The binder in this case covered one face of a DUF4406 domain-containing protein from Flavobacterium. A helix ran across that face, charged and polar at one end and increasingly hydrophobic toward the other, with several loops and a strand phenylalanine beside it.

Target sequence: MKKKLYIAGKVTGLPQEDVSQKFAYAAKFFEQKGFAPVNPIQVVDNVNATWQEAMKKCIAALMECDAVFVLPDALQSKGAKLELKLARKMGIPAFESGWLLCKHFEK

Starting binder, a nanobody (VHH): QVQLVESGGGLVQAGGSLRLSCAASGFTISKYPVYWYRQAPGKEREWVAAIYPVTGATEYADSVKGRFTISRDNAKNTVYLQMNSLKPEDTAVYYCYVVSLNEYWGQGTQVTVSA

Modelled complex:
Amino acid sequence: MKKKLYIAGKVTGLPQEDVSQKFAYAAKFFEQKGFAPVNPIQVVDNVNATWQEAMKKCIAALMECDAVFVLPDALQSKGAKLELKLARKMGIPAFESGWLLCKHFEK
Amino acid sequence: QVQLVESGGGLVQAGGSLRLSCAASGFTISKYPVYWYRQAPGKEREWVAAIYPVTGATEYADSVKGRFTISRDNAKNTVYLQMNSLKPEDTAVYYCYVVSLNEYWGQGTQVTVSA
Repeated sequence: MKKKLYIAGKVTGLPQEDVSQKFAYAAKFFEQKGFAPVNPIQVVDNVNATWQEAMKKCIAALMECDAVFVLPDALQSKGAKLELKLARKMGIPAFESGWLLCKHFEK
Repeated sequence: QVQLVESGGGLVQAGGSLRLSCAASGFTISKYPVYWYRQAPGKEREWVAAIYPVTGATEYADSVKGRFTISRDNAKNTVYLQMNSLKPEDTAVYYCYVVSLNEYWGQGTQVTVSA
């Protein structure tokens, strides 16, 4: 089974087109490397979702993942910070480097 | 062959300015999000700024917001980091970073800010 990777990053405060592309490029990078990326934009799939509705869906998806890839702006996002704290408590490793993430699973 | 080359680093006194360049070859830099990172001696690499391809929107780490400006010149296939009001804590090696089909880092350019 492919390893599932949750992509954590900032959504609010940026144009929707750039947010969508930011997550899509990260997802494509990992698909190319043989992973199953989990894109929060697609998980929520509702521009009108409340913060709580979106977070419930994202947390559920995160709990199914083998690791988190941390986009550069994640620590400016309340949602992403919560996800990272939960990942740490649940023993789900988080990586800021795609290369280090890939190397981690090669062992 | 993809390559990112940073330049423009140097020694500057506190309060001064520098402009860093990240010149790309082998791909069109304006198609991808471009990030600046920095790494001070003995510290972990930290994100500084980003510029996005579709709208040209920018983001900054709280520590540099209001002092640093990221920009792009598509004709030169280059991303810039204008650093104003420099402080000694800005001393670091600065790297540009792009994720496309592969992960690319430049070799870095040293910025040293003296008191």

Residues are numbered sequentially along each chain, not by an antibody scheme. Nothing was measured: all structures were modelled, and each effect on binding was judged from how a structure predictor scored the interface.

In the starting design, the first lead, CDR2 lay against target L14, P15 and the polar end of the helix around D18. CDR1 met target Y25, and CDR3 reached target F29, G98 and W99. Binder Y35, Y37 and W47 gathered around target P72.

## Variant 1: Y35→S and Y52→N

Computed binding went down when Y35→S in CDR1 was combined with Y52→N in CDR2. Y35 had rested on target P72, while Y52 had covered target L14, D18 and K22 and hydrogen-bonded to D73. With two small polar side chains in place of these rings, the binder could not be placed reliably. The loss could not be assigned to either mutation alone.

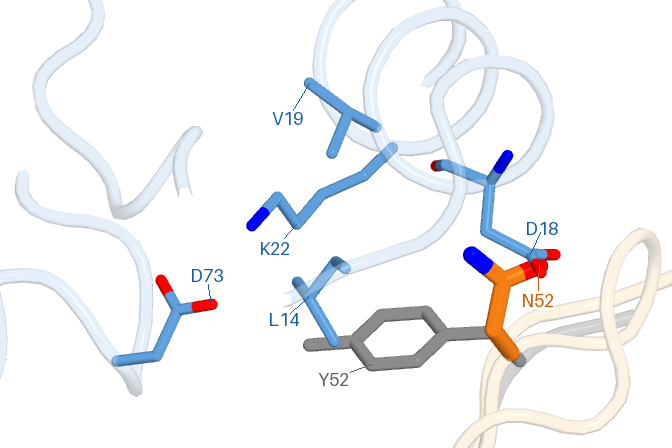
Y52→N laid onto the earlier pose near target L14, D18, K22 and D73, with the old side chain gray, the new one orange and target residues blue. These views use one predicted model apiece and draw its polar contacts as dashes; the text follows the consensus of the predictions, so the two can differ.

## Variant 2: P53→L

P53→L in CDR2 was inferior to the current lead by the score. The proline had only grazed target D18 and Q21, and the leucine variant gave no dependable pose. A bulky hydrocarbon may have fitted poorly beside these polar residues.

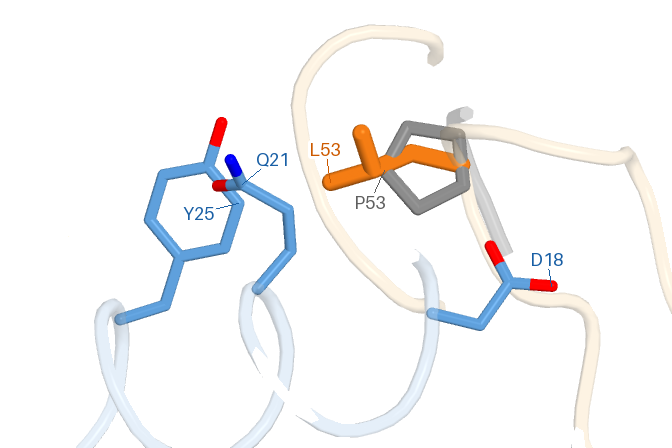
P53→L beside target D18, Q21 and Y25.

## Variant 3: Y52→K

The predicted effect of Y52→K was negative. It removed the ring that had lain on target L14 and the hydroxyl available to target D73, and the new contacts remained uncertain. Nearby carboxylates might seem to invite a lysine, but it probably covered L14 poorly and brought a positive charge close to target K22.

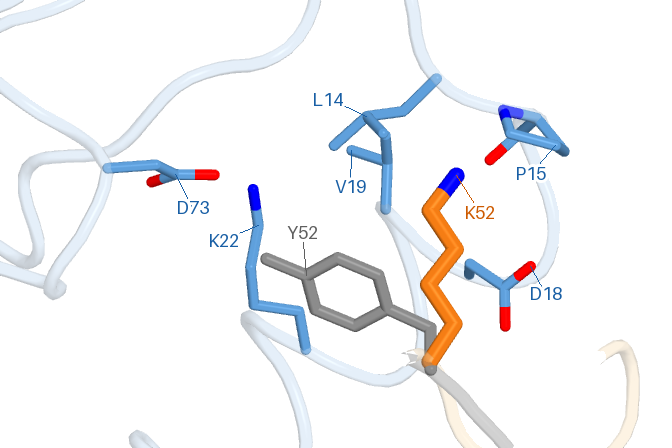
Y52→K laid onto the earlier pose, among target L14, D18, K22 and D73.

## Variant 4: Y35→A

Y35→A, made alone, was predicted to destabilize the complex. No trustworthy arrangement of the two chains emerged. Aromatic faces pair well with proline rings, so cutting this tyrosine back to a methyl group plausibly opened one side of the enclosure around target P72.

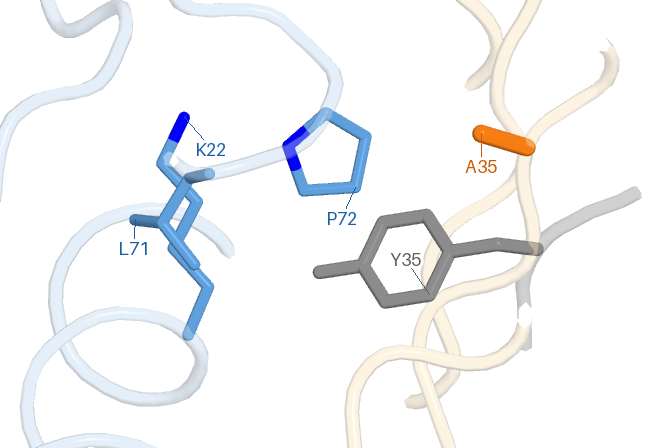
Y35→A with target K22, L71 and P72.

## Variant 5: E103→H

With E103→H in CDR3, the nanobody was expected to be a weaker binder. The glutamate had leaned on target F29 and G98 and hydrogen-bonded to the backbone of target G98 and W99. A carboxylate can accept bonds from consecutive backbone amides, which histidine would probably struggle to copy, although its pose was too uncertain to show this.

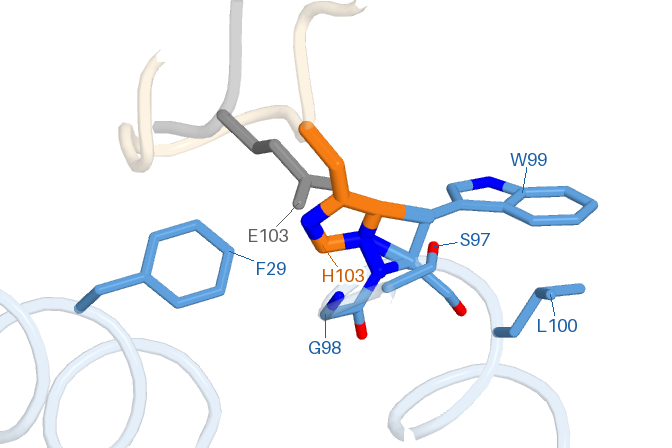
E103→H near target F29, G98 and W99.

## Variant 6: P53→S

Computed binding went up with P53→S, and this variant became the current lead. Where proline had made only glancing contact, serine formed a hydrogen bond to target Q21. Binder V54 gained packing against target D18, and binder E59 no longer sat close to the like charge of target D73. Two contacts were given up, binder P33 with target Y25 and binder W47 with target D73. The gain may have come from the new bond or from freeing the loop of proline's constraint.

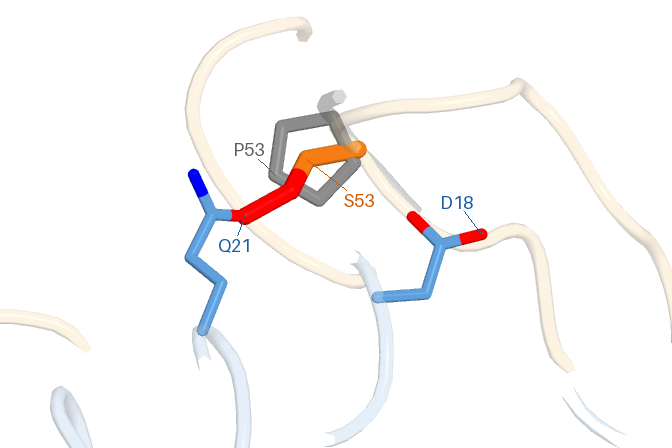
P53→S next to target D18 and Q21.

## Variant 7: Y35→L

Y35→L was far inferior to the current lead by the score. The tyrosine's contact with target P72 gave way to a complex that could not be modelled with confidence. Taken with the alanine result, this suggested that the position needed a broad, flat ring and that hydrophobicity alone was insufficient.

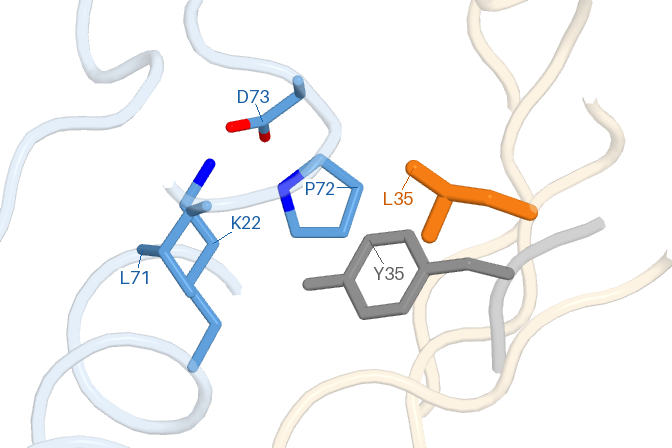
Y35→L with target K22, L71, P72 and D73.

## Variant 8: V99→L

V99→L in CDR3 had a large positive predicted effect and was carried forward alongside S53. Valine had touched target A26 and F29 at the hydrophobic end of the helix. Leucine, one carbon longer, kept both contacts and reached target F69 on the strand, apparently filling a nonpolar recess that valine had left partly empty. The backbone of binder L101 also gained a hydrogen bond to target Q32.

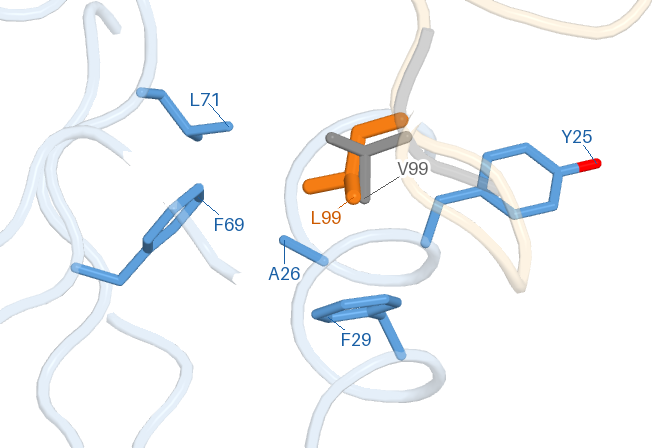
V99→L among target Y25, A26, F29, F69 and L71.

## Variant 9: L101→I

L101→I in CDR3 left computed binding about the same and was not kept. Isoleucine lost the leucine's packing against target Q32 but preserved the backbone hydrogen bond to it. That packing therefore seemed to contribute little.

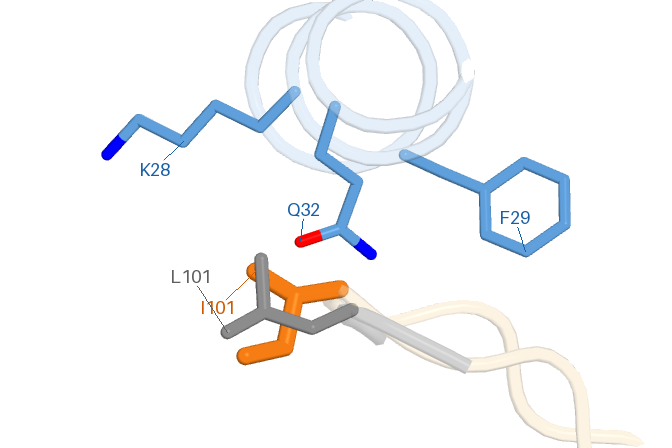
L101→I beside target K28, F29 and Q32.

## Variant 10: K31→N

The predicted effect of K31→N in CDR1 was roughly neutral, so the current lead stood. The lysine had merely brushed target Q21 and Y25. The asparagine residue hydrogen-bonded to Q21 through its backbone, a contact that requires no particular side chain.

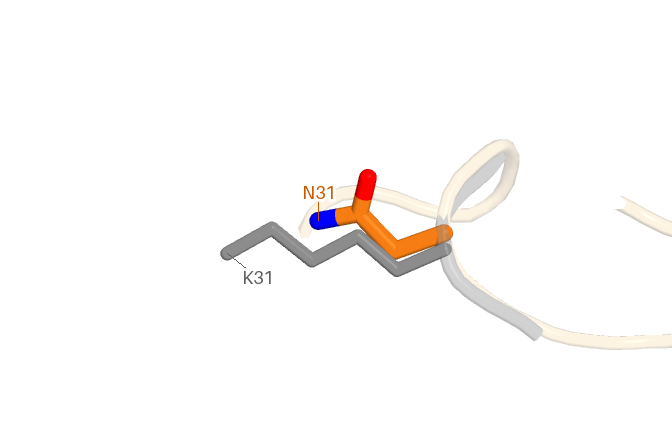
K31→N, with no target residue close enough to be drawn.

## Variant 11: Y97→W and S100→D

Together, the CDR3 mutations Y97→W and S100→D were predicted to destabilize the complex greatly. Tryptophan lay against target P72 as tyrosine had, and aspartate, like serine, hardly touched the target. Elsewhere, binder L99 gained contact with target Y25, but binder L101 lost its bond to target Q32, binder E103 left target F29, and binder T55 left target E17. The pattern suggested a shifted CDR3, for which either mutation could have been responsible.

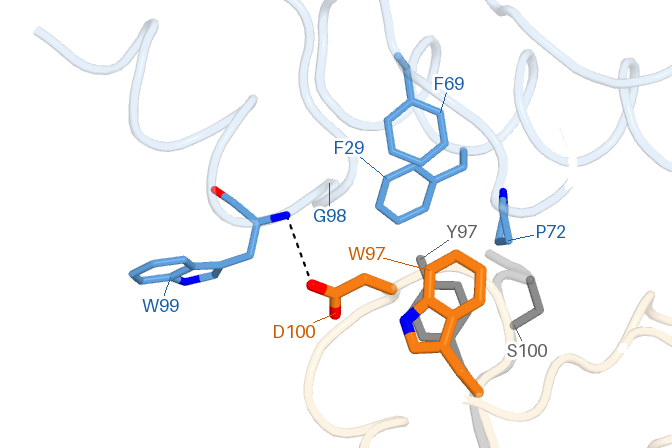
Y97→W and S100→D, with the old binder laid onto the new pose, near target F29, F69 and P72.

## Variant 12: T55→I

T55→I in CDR2 was about level with the current lead by the score and was not adopted. Isoleucine retained the packing against target P15, E17 and D18 and the backbone bond to D18, but lacked the hydroxyl for a side-chain bond. New backbone bonds from binder G56 and A57 to the same aspartate may have made up the difference.

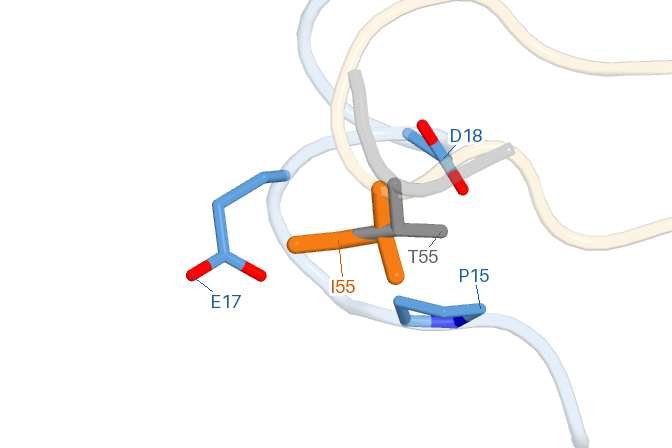
T55→I against target P15, E17 and D18.

## Variant 13: Y35→S and G56→S

The variant combining Y35→S with G56→S in CDR2 was expected to be a weaker binder. S35 still touched target P72, and residue 56 remained at the margin of target D18. Binder K31 and P33 gained contacts with target Y25, while binder Y52 lost its contact with target K22. Removal of the ring was the likelier cause, given the earlier results at position 35, but G56→S was never tested separately.

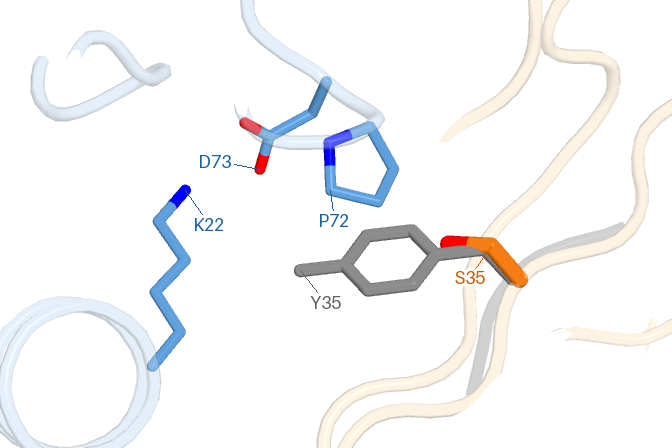
Y35→S near target K22, P72 and D73.

## Variant 14: S100→V

Computed binding went down sharply with S100→V. Serine had only skimmed target Y25 and F29, and valine likewise skimmed F29, so direct contacts did not explain the result. Although binder K31 gained a backbone bond to target Y25, three CDR3 contacts disappeared: L99 with target F69, L101 with target Q32, and E103 with target F29. Serine probably supported a loop shape that the branched valine could not maintain.

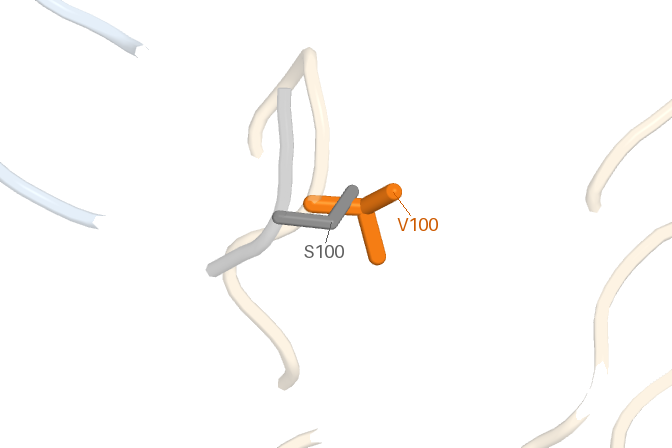
S100→V, with no target residue near enough to be shown.

## Variant 15: Y52→L and S53→G

Y52→L together with S53→G was predicted to stabilize the complex, and both entered the current lead. Leucine kept the packing against target L14 and D18, but lost the contact with target K22 and the bond to target D73. Glycine gave up the bond to target Q21, and binder E59 came back against D73 despite their like charges.

These contacts did not account for the gain. Perhaps a flexible glycine let a compact hydrophobic neighbor settle more comfortably, though neither mutation was isolated. In this combination, at least, both hydrogen bonds were dispensable.

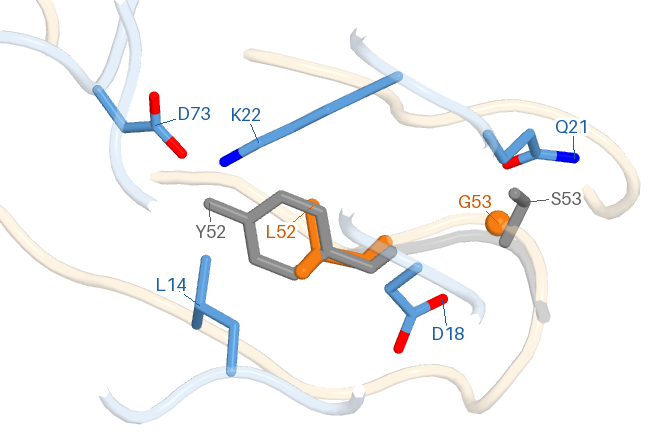
Y52→L and S53→G with target L14, D18, Q21, K22 and D73.

## Variant 16: V54→K

V54→K in CDR2 made no appreciable difference to computed binding, and valine was retained. Both residues lay against target E17, D18 and Q21 and made a backbone bond to D18. Lysine formed no salt bridge with either acid, possibly because its charged tip stayed in solvent.

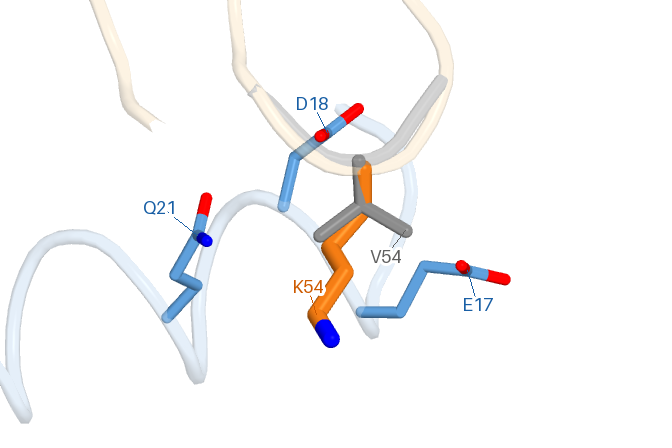
V54→K beside target E17, D18 and Q21.

## Variant 17: L99→W

The predicted effect of L99→W was strongly negative. Tryptophan kept the leucine's contacts with target A26, F29 and F69 and added target Y25 and F30, but binder E103 lost its packing against F29. The indole may have overfilled the recess and displaced the rest of CDR3, even while touching more of the target.

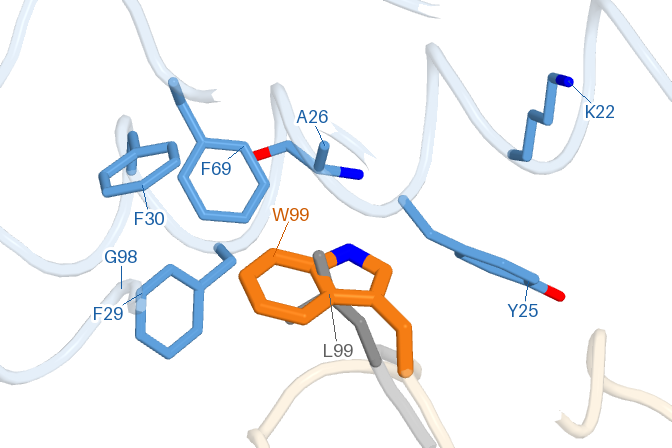
Binder L99→W among target Y25, A26, F29, F30 and F69.

## The final design

Variant 15 was the best design overall. It differed from the start by Y52→L, P53→G and V99→L, had a confidently modelled interface, and was expected to be a far stronger binder.

Final sequence: QVQLVESGGGLVQAGGSLRLSCAASGFTISKYPVYWYRQAPGKEREWVAAILGVTGATEYADSVKGRFTISRDNAKNTVYLQMNSLKPEDTAVYYCYVLSLNEYWGQGTQVTVSA

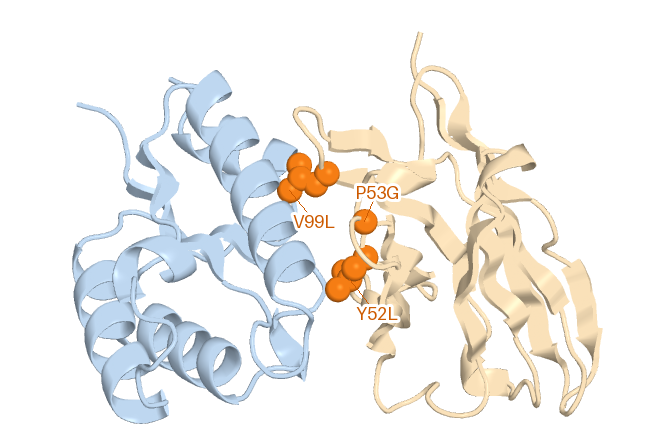
The whole final complex, with the target pale blue, the binder pale orange and the side chains that differ from the start as orange spheres.

## What the target wanted from a binder

The predictions favored a hydrophobic side chain of matched size at binder position 99, facing target A26, F29 and F69. Leucine did far better than the shorter valine or the bulkier tryptophan. They also favored tyrosine at 35, which joined binder Y37, W47 and Y97 around target P72, and glutamate at 103 against the backbone of target G98 and W99. Serine was preferred at 100, probably for the shape it gave CDR3.

In CDR2, the best predicted pairing was leucine at 52, over target L14, with glycine at 53. Binder positions 54 and 55 held target D18 through backbone bonds, and each tolerated the one substitution tried, as did 31 and 101. The changes to avoid, by these predictions, were removal of the ring at 35, lysine at 52, leucine at 53, tryptophan at 99, valine at 100 and histidine at 103.